A minibinder against an Arenibacter pyridoxamine 5'-phosphate oxidase family protein

The surface covered by the binder was mostly beta strand, together with neighbouring loops and the N-terminal tail of the target, a pyridoxamine 5'-phosphate oxidase family protein from Arenibacter. It offered exposed hydrophobic side chains interspersed with polar and charged ones. All structures and changes in binding described here were computed, not measured.

The target sequence, possibly one domain of the full protein: MMKDINEAQCIEVLQNHCMGYLAYMDHDTPYVLPITYYYNPEEKCIISISGEGHKMRCIREHPSVALNVSNKSSLKDWQSVMVHGEVEEIKGSNSKYQLHQFLQGVKRISGNNKENVNLQFISDFSSKNTEGGTSVVYRIKIKEITGKQRKPK

The starting binder, 74 residues long: DEEEEEIEEMFEDVLEVAENLLGRQPKLLESLLKFLKSPEGRKKAIEIIRNALKNGEMPVIAFYKIYKAFKKAQ

Folding the sequences together gives this model.
């Protein structure tokens, strides 16, 4: 049976996972790709990291994005959360703080739920950003969050 | 029935993604909505959504496939 879940339930899904699909636009062409993220409950925003490239160039020109996160056990037992938001790059000293929060959060969450997170890539990204590399730390400011679930009878 | 209700639920999710992503491109959004209201467009969107439900695909992926169908119809 499929039904809506409330905001608190949506946030619980976000907090317990660190992988999702991000949708963004390149002019009139959509792209959807996986990202690793961390939901920061104190700031009520989503933190993620990226290298410079097509995604960040497109998002700088059109910051509206959608993030779809799921907790799926089977075709008949799942939760799906949709976040509608706008991306904001984090710069300066706050970038280092948010990167630290992201790394600690992802490490904890991926260990708990066994999500397939590439921890070596994330560690390598952190080293470059700490040394003043060209890596990007960004947040998704949440405009709307909705969710649905299907549970076995 | 349950399949029809689930198709409507995912269609709503797809429309919400479209409104979010294309909100600053109102003519493009209007064109997409017009396609989805047409008999051909609605039939194609329902087909994509039905397959997404069968395959356990997230609504954002269904949106992507529906948008590709829209562009081909242009």
């Amino acid at each position: 049976m499929m039904k809506d879940i409330n905001e608190a339930q949506c946030i619980e899904v976000l907090q317990n996972h660190c992988m999702g699909y991000l949708a963004y636009m390149d002019h009139d062409t959509p792209y959807v790709l996986p990202i690793t993220y961390y939901y920061n409950p104190e700031e009520k925003c989503i933190i993620s990291i990226s290298g410079e490239g097509h995604k960040m160039r497109c998002i700088r020109e059109h910051p509206s994005v959608a993030l779809n996160v799921s907790n799926k056990s089977s075709l008949k037992d799942w939760q799906s959360v949709m976040v509608h938001g706008e991306v904001e790059e984090i710069k300066g000293s706050n970038s280092k703080y948010q990167l630290h929060q992201f790394l600690q959060g992802v490490k904890r969450i991926s260990g708990n739920n066994k999500e397939n997170v590439n921890l070596q890539f994330i560690s390598d990204f952190s080293s470059k950003n700490t040394e003043g590399g060209t890596s990007v730390v960004y947040r998704i400011k949440i405009k709307e969050i909705t969710g649905k679930q299907r549970k076995p009878k | 029935d349950e399949e029809e209700e689930e198709i409507e639920e995912m269609f709503e999710d797809v429309l919400e993604v479209a409104e979010n992503l294309l909100g600053r491109q109102p003519k493009l959004l209007e064109s997409l909505l017009k396609f989805l209201k047409s008999p051909e467009g609605r039939k194609k969107a329902i087909e994509i959504i039905r397959n997404a439900l069968k395959n356990g695909e997230m609504p954002v992926i269904a949106f992507y496939k529906i948008y590709k169908a829209f562009k081909k119809a242009q």

Binder helix 1 ran from the target's M2, K148 and R150 across M82 and H84 to M25. Helix 4 and the loop before it lay on the target's Y21, P30, V32 and N68. A script chose the replacements, and each variant was built on and compared with the current lead, initially the starting binder.

The first replacement was E6D in helix 1, where the glutamate packed on target M2 and formed a salt bridge with R150. The variant scored above the starting design and became the current lead. Aspartate kept both interactions and added a hydrogen bond to the M2 backbone, while binder E2 came to rest on target M1. The shorter acid probably sat better against the tail.

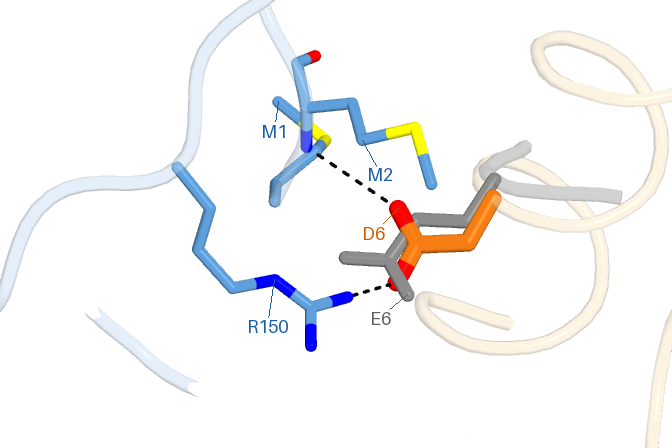
E6D beside target M1, M2 and R150, with the old side chain in gray, the new one in orange and target residues in blue. Only one of the repeated predictions is pictured each time, with dashes for its possible hydrogen bonds; the text counts only contacts that most of the models share.

L21Q changed a helix 1 leucine that packed on target A23, M25 and V65 and made a backbone hydrogen bond to H62. Predicted binding was far weaker, and the variant could not be placed reliably on the target. Burying a polar amide in this nonpolar patch would likely cost water contacts with little in return.

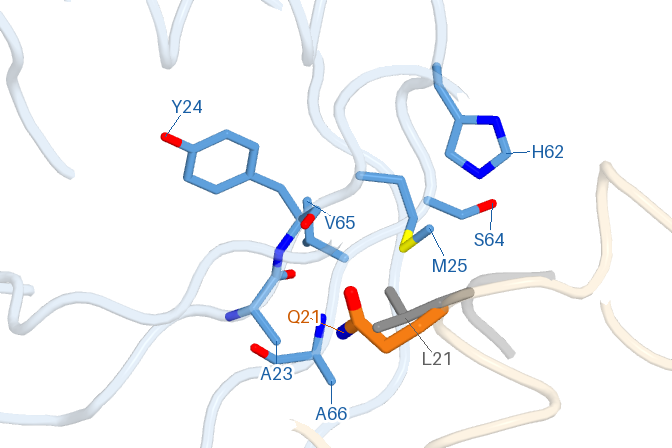
L21Q laid onto the earlier design's pose, near target A23, M25, H62 and V65.

E12Q/V60T altered both contacting helices. E12 only grazed target K148, whereas V60 in helix 4 packed on target V32 and N68 and hydrogen-bonded to N68 through its backbone. The pair scored far below the current lead and gave no dependable binding arrangement. Threonine has roughly valine's shape but puts a hydroxyl in place of a methyl, which made it the likelier cause, although the lost charge at position 12 could have contributed.

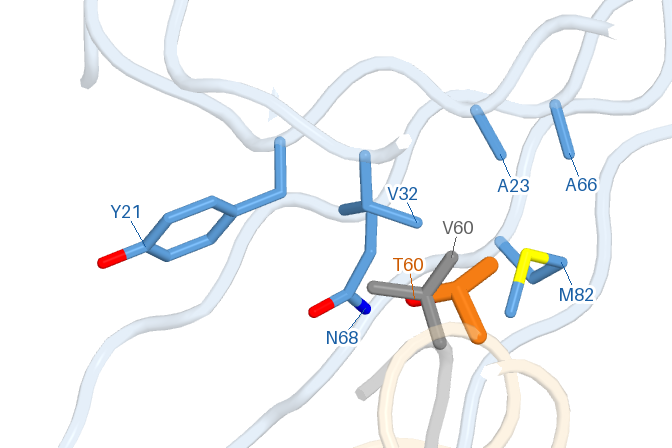
V60T among target Y21, V32, N68 and M82.

In E16R/R24G, both original residues were peripheral: E16 in helix 1 brushed target H84 and T146, and R24 in the following loop brushed P63. The modelled interface deteriorated. R16 formed a salt bridge with target E144 and packed on T146, while G24 had no lasting contact. Glycine may have loosened the loop, but this variant could not separate the two effects.

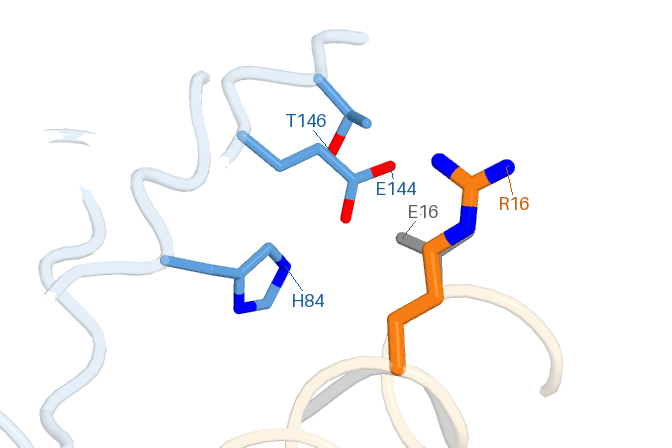
E16R with target H84, E144 and T146.

N20A shortened a helix 1 asparagine that hydrogen-bonded to the backbone of target V65 and to H84, on which it also packed. Predicted binding became much weaker. Alanine still touched H84 but made neither hydrogen bond, and new contacts from binder E16 to target T146 and from binder L21 to target Y24 did not compensate. The amide seemed to fix this end of the helix against the strands.

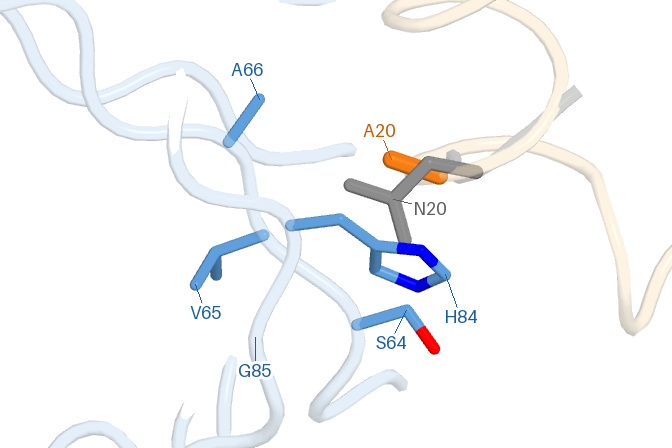
N20A next to target V65 and H84.

Q25R came in the loop after helix 1, where glutamine hydrogen-bonded to the backbone of target H27. The variant scored about level with the current lead and was not kept. Arginine preserved that bond and formed a salt bridge with target D28, but binder K71 lost its own bridge to D28. One partner for the aspartate had apparently just been exchanged for another.

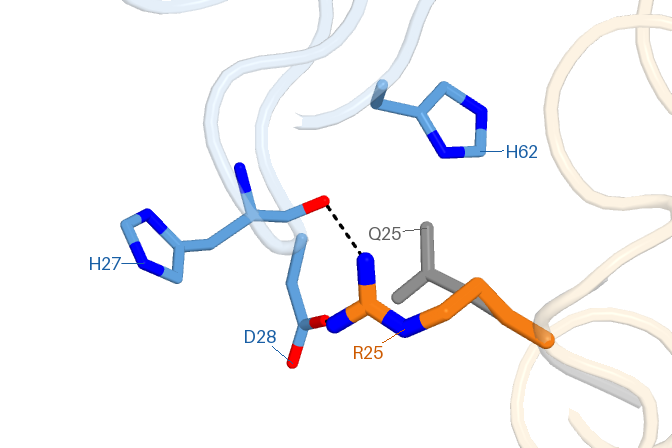
Q25R near target H27 and D28.

R24I replaced only the loop arginine that lightly touched target P63. It scored far below the current lead, with no trustworthy placement on the target. So faint a contact did not explain the loss. Branched isoleucine may have suited the turn out of helix 1 poorly, and, like glycine, it removed a positive charge near target E86.

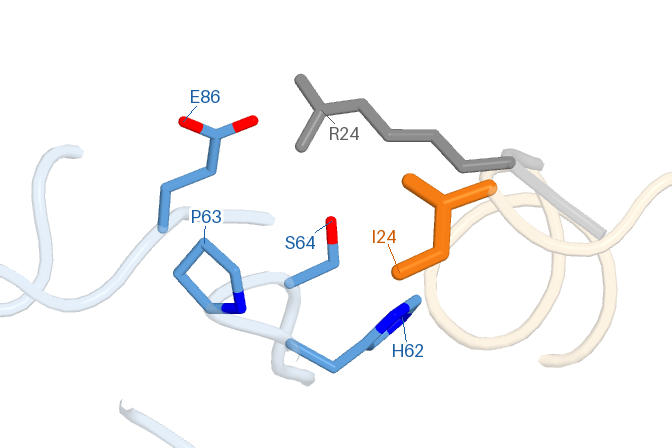
R24I laid onto the earlier design's pose, with target H62, P63, S64 and E86.

M58E lay in the loop before helix 4, where methionine packed on target Y21, N68, V69 and S70. The modelled interface improved, and this variant became the current lead. Glutamate still packed on Y21 and N68 and now hydrogen-bonded to S70. Nearby, binder P59 settled on target M82, and binder V60 and I61 on target Y21. An acid probably suited this polar rim, close to target K72, and helped seat the start of the helix.

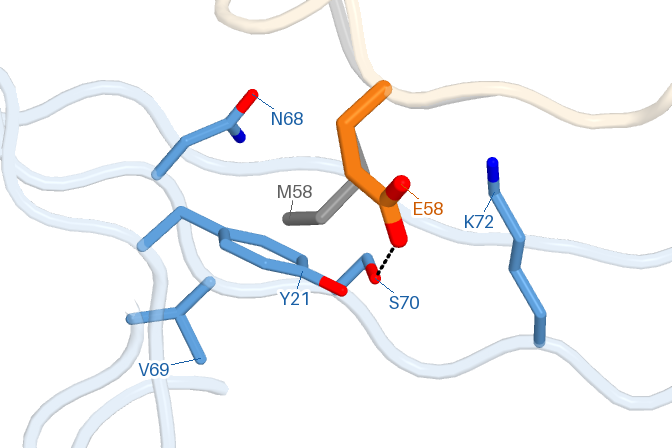
M58E with target Y21, N68, S70 and K72.

V60Q changed the valine that now packed on target Y21, V32 and N68 while keeping its backbone bond to N68. Predicted binding was far weaker, and no convincing complex emerged. Glutamine is both longer and more polar than valine. Together with the earlier threonine variant, this suggested a site that needed a compact nonpolar group.

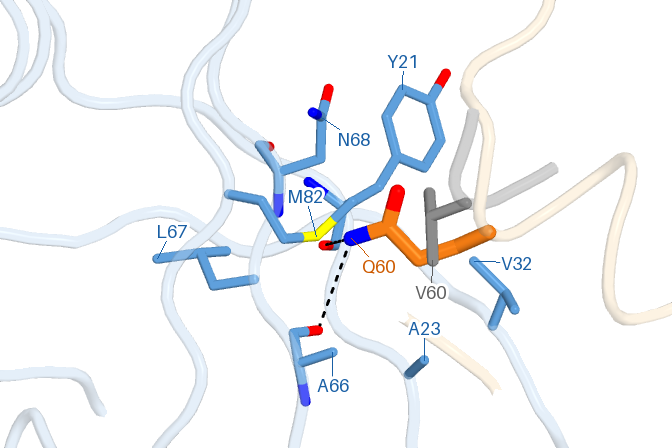
V60Q among target Y21, V32, N68 and M82.

N20W put a large aromatic ring in place of the asparagine bonded to target H84 and the V65 backbone. The variant scored below the current lead. Tryptophan spread over target S64, H84, G85, E86 and K143 and hydrogen-bonded to the V65 and G85 backbones, but the hydrogen bond to H84 was gone. Binder V60 also lost its packing on target Y21 and V32, so the ring may have gained local contact by unseating helix 4.

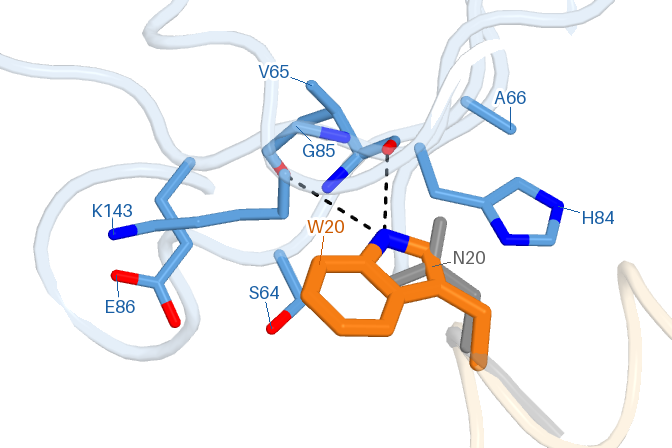
N20W against target S64, V65, H84, G85, E86 and K143.

L36V/Y67F combined a helix 2 leucine that had no regular target contact with a helix 4 tyrosine that packed on target D28 and P30 and hydrogen-bonded to the D28 backbone. Predicted binding was stronger, and both replacements were carried into the current lead. V36 stayed off the interface, while F67 gave up D28 and packed on target M25 and P30. Losing the hydroxyl may have freed the ring to occupy a more hydrophobic position, though an effect of V36 on the fold could not be excluded.

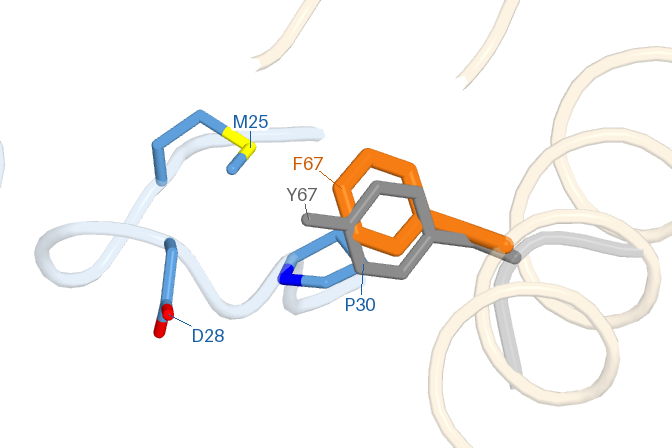
Y67F with target M25, D28 and P30.

E2D/E58I changed two glutamates. E2 packed on target M1; E58 packed on Y21 and N68, hydrogen-bonded to S70 and, in the current lead, formed a salt bridge with K72. The modelled interface deteriorated sharply, leaving the binder's position uncertain. Isoleucine could make neither polar interaction. Since methionine had been tolerated at 58, branching in this loop may also have mattered, and E2D was not tested alone.

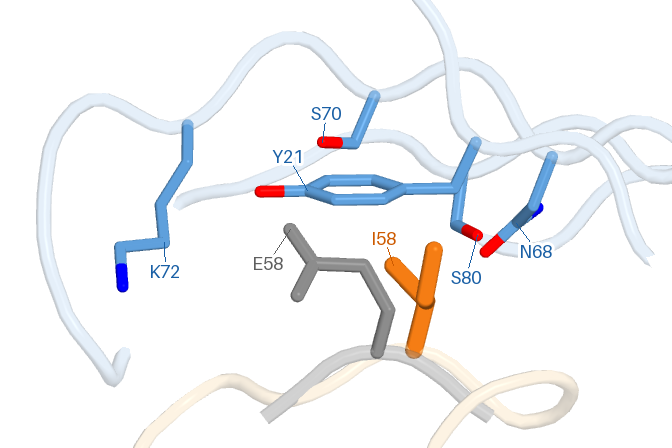
E58I near target Y21, N68, S70 and K72.

N20W was then tried on the lead containing V36 and F67, where the asparagine still bonded to target V65 and H84. This time it scored far below the current lead. The ring lay on a different patch, target M82, T146, G147 and K148, and hydrogen-bonded to T146. Binder L21 lost target A23, and binder V60 again lost target Y21 and V32. The bulky side chain seemed to displace the binder from its usual seat.

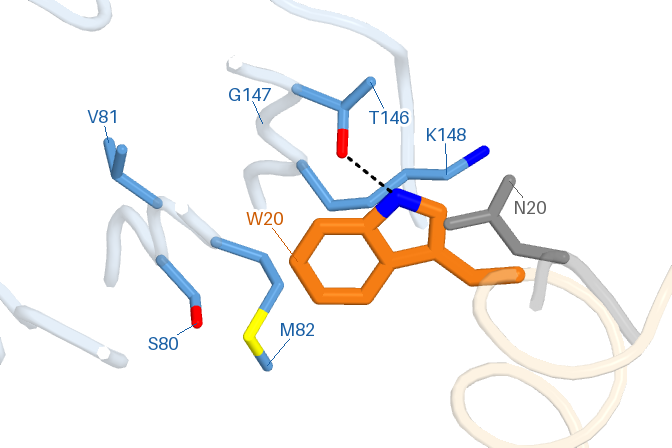
N20W, with the old binder laid onto the new pose, near target M82, T146, G147 and K148.

S31A/K54E involved a helix 2 serine with no persistent target contact and a helix 3 lysine that just reached target L75. Predicted binding was essentially unchanged, and the lead stayed as it was. A31 remained off the interface and E54 still only skimmed L75, though binder R24 now packed on target P63. Both replacements were probably too peripheral to matter.

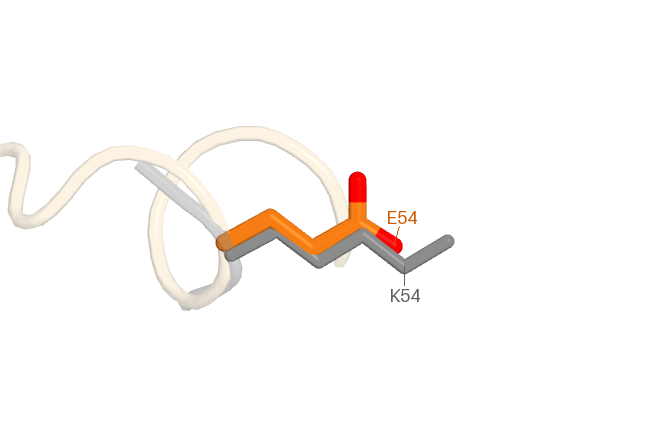
K54E, with no target residue close enough to be drawn.

I46V removed a methyl group from a helix 3 residue that did not steadily touch the target. The variant scored about the same as the current lead and was set aside. Valine made no steady contact either. Elsewhere, binder E58 lost its hydrogen bond to target S70 and binder E12 approached the like-charged target D4, shifts that were evidently tolerated.

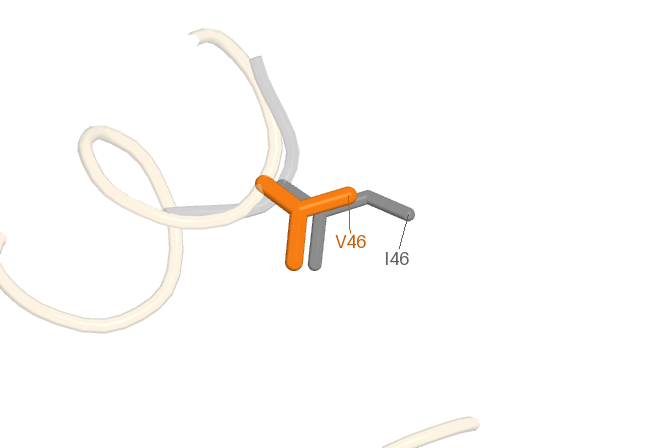
I46V, with no target residue near enough to show.

K54E was next tested alone, reversing the charge of the lysine at the fringe of target L75. The modelled interface neither improved nor deteriorated appreciably, so the lysine stayed. Glutamate touched L75 just as faintly, and binder E12 again drew near target D4. Charge at position 54 appeared to count for little.

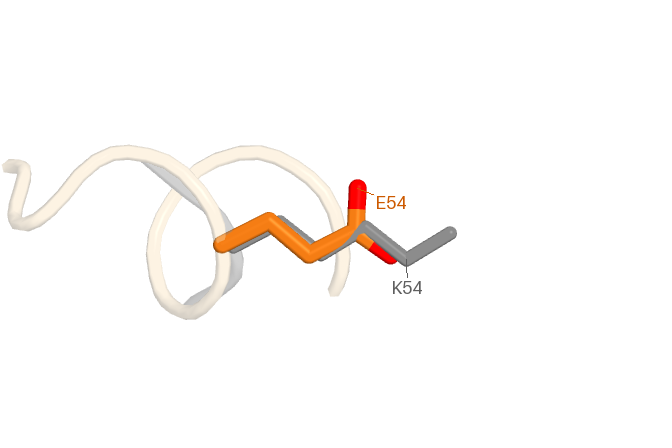
K54E as a single replacement, with no target residue within drawing range.

E16R was also tested alone, at the glutamate that brushed target H84 and T146. It scored on a par with the current lead and was not adopted. Arginine packed on H84 and formed a salt bridge with E144, and binder E2 paired with target R150. Such exposed ion pairs may add little in water. The result pointed to R24G as the cause of the earlier paired loss, although the lead had changed since then.

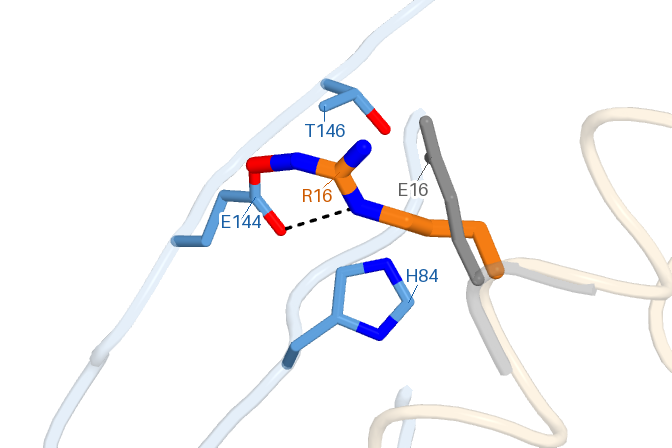
E16R as a single replacement, beside target H84, E144 and T146.

P59N replaced the proline at the start of helix 4, which packed on target M82. Predicted binding was far weaker. Asparagine still contacted M82 and added a backbone hydrogen bond to target N68, and binder V60 reached target A23. However, binder F67 lost target M25, and binder E12 lost the salt bridge it made with target K148 in the current lead. Proline's rigidity had probably helped set the angle of helix 4.

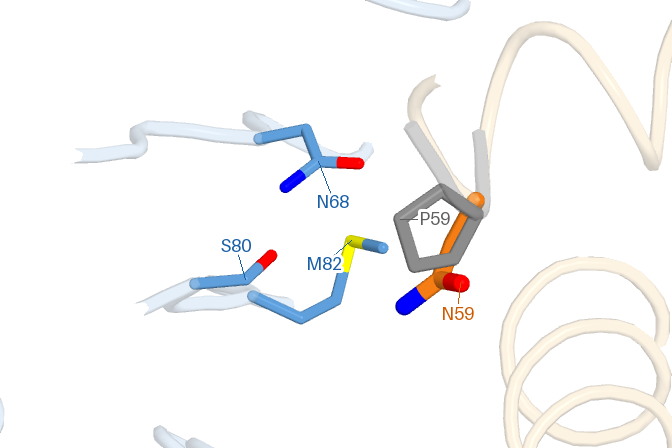
P59N with target N68, S80 and M82.

I61V trimmed a helix 4 isoleucine that packed on target V32 in the current lead. The variant scored far below that lead. Valine scarcely reached V32, binder F67 again left target M25, and binder R24 lost a salt bridge that it made with target E86 in the lead. New contacts from binder E2, E9 and V60 to target R150, K148 and A23, respectively, did not make up for this. The missing methyl group may have let helix 4 shift.

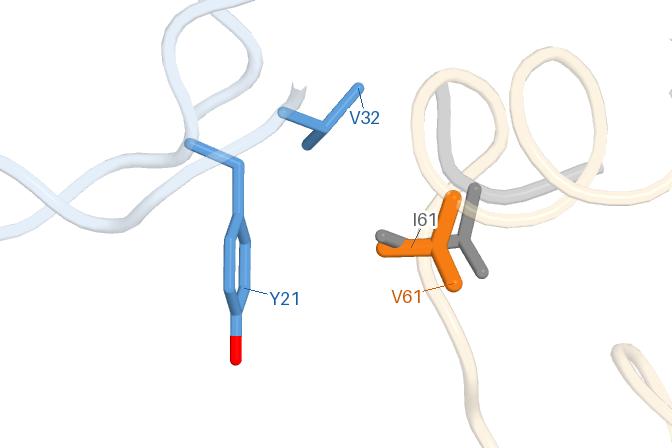
I61V beside target Y21 and V32.

The best design overall carried E6D/L36V/M58E/Y67F. It scored far above the starting binder, and its interface was predicted with confidence.

Its sequence: DEEEEDIEEMFEDVLEVAENLLGRQPKLLESLLKFVKSPEGRKKAIEIIRNALKNGEEPVIAFYKIFKAFKKAQ

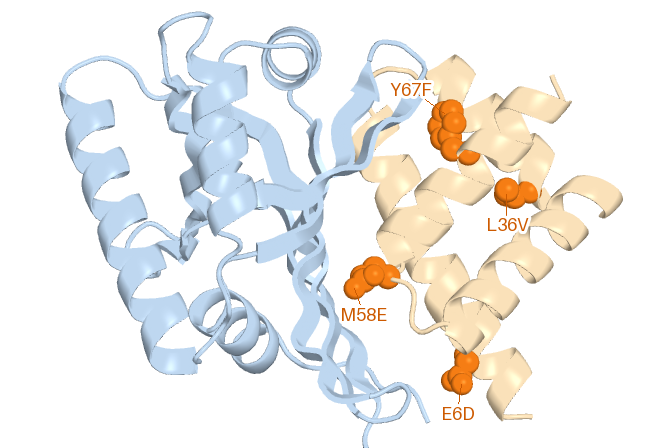
The whole final complex, with the target in pale blue, the binder in pale orange and side chains that differ from the start as orange spheres.

Taken together, the predictions favored well-fitted hydrophobic side chains on the target's strands: binder L21 on target A23, M25 and V65, binder V60 on target Y21, V32, N68 and M82, and binder I61 on target V32. Binder P59 was preferred against target M82, and binder F67, introduced together with V36, lay on target M25 and P30. Around this core, the predictions favored specific polar groups: asparagine at 20 for target H84 and the V65 backbone, aspartate at 6 for M2 and R150, glutamate at 58 for S70 and K72, and arginine at 24 near E86. The untested acids at binder positions 9 and 13 also paired with target K148.

The predictions argued against polar side chains at 21 or 60, a shorter one at 61, alanine or tryptophan at 20, and giving up the proline at 59 or the arginine at 24. The replacements tried at 16, 25, 31, 46 and 54 made little difference, and extra salt bridges at the rim brought no clear predicted gain. Above all, the models favored keeping helices 1 and 4 seated together, since added local contacts did not pay when the hydrophobic packing slipped.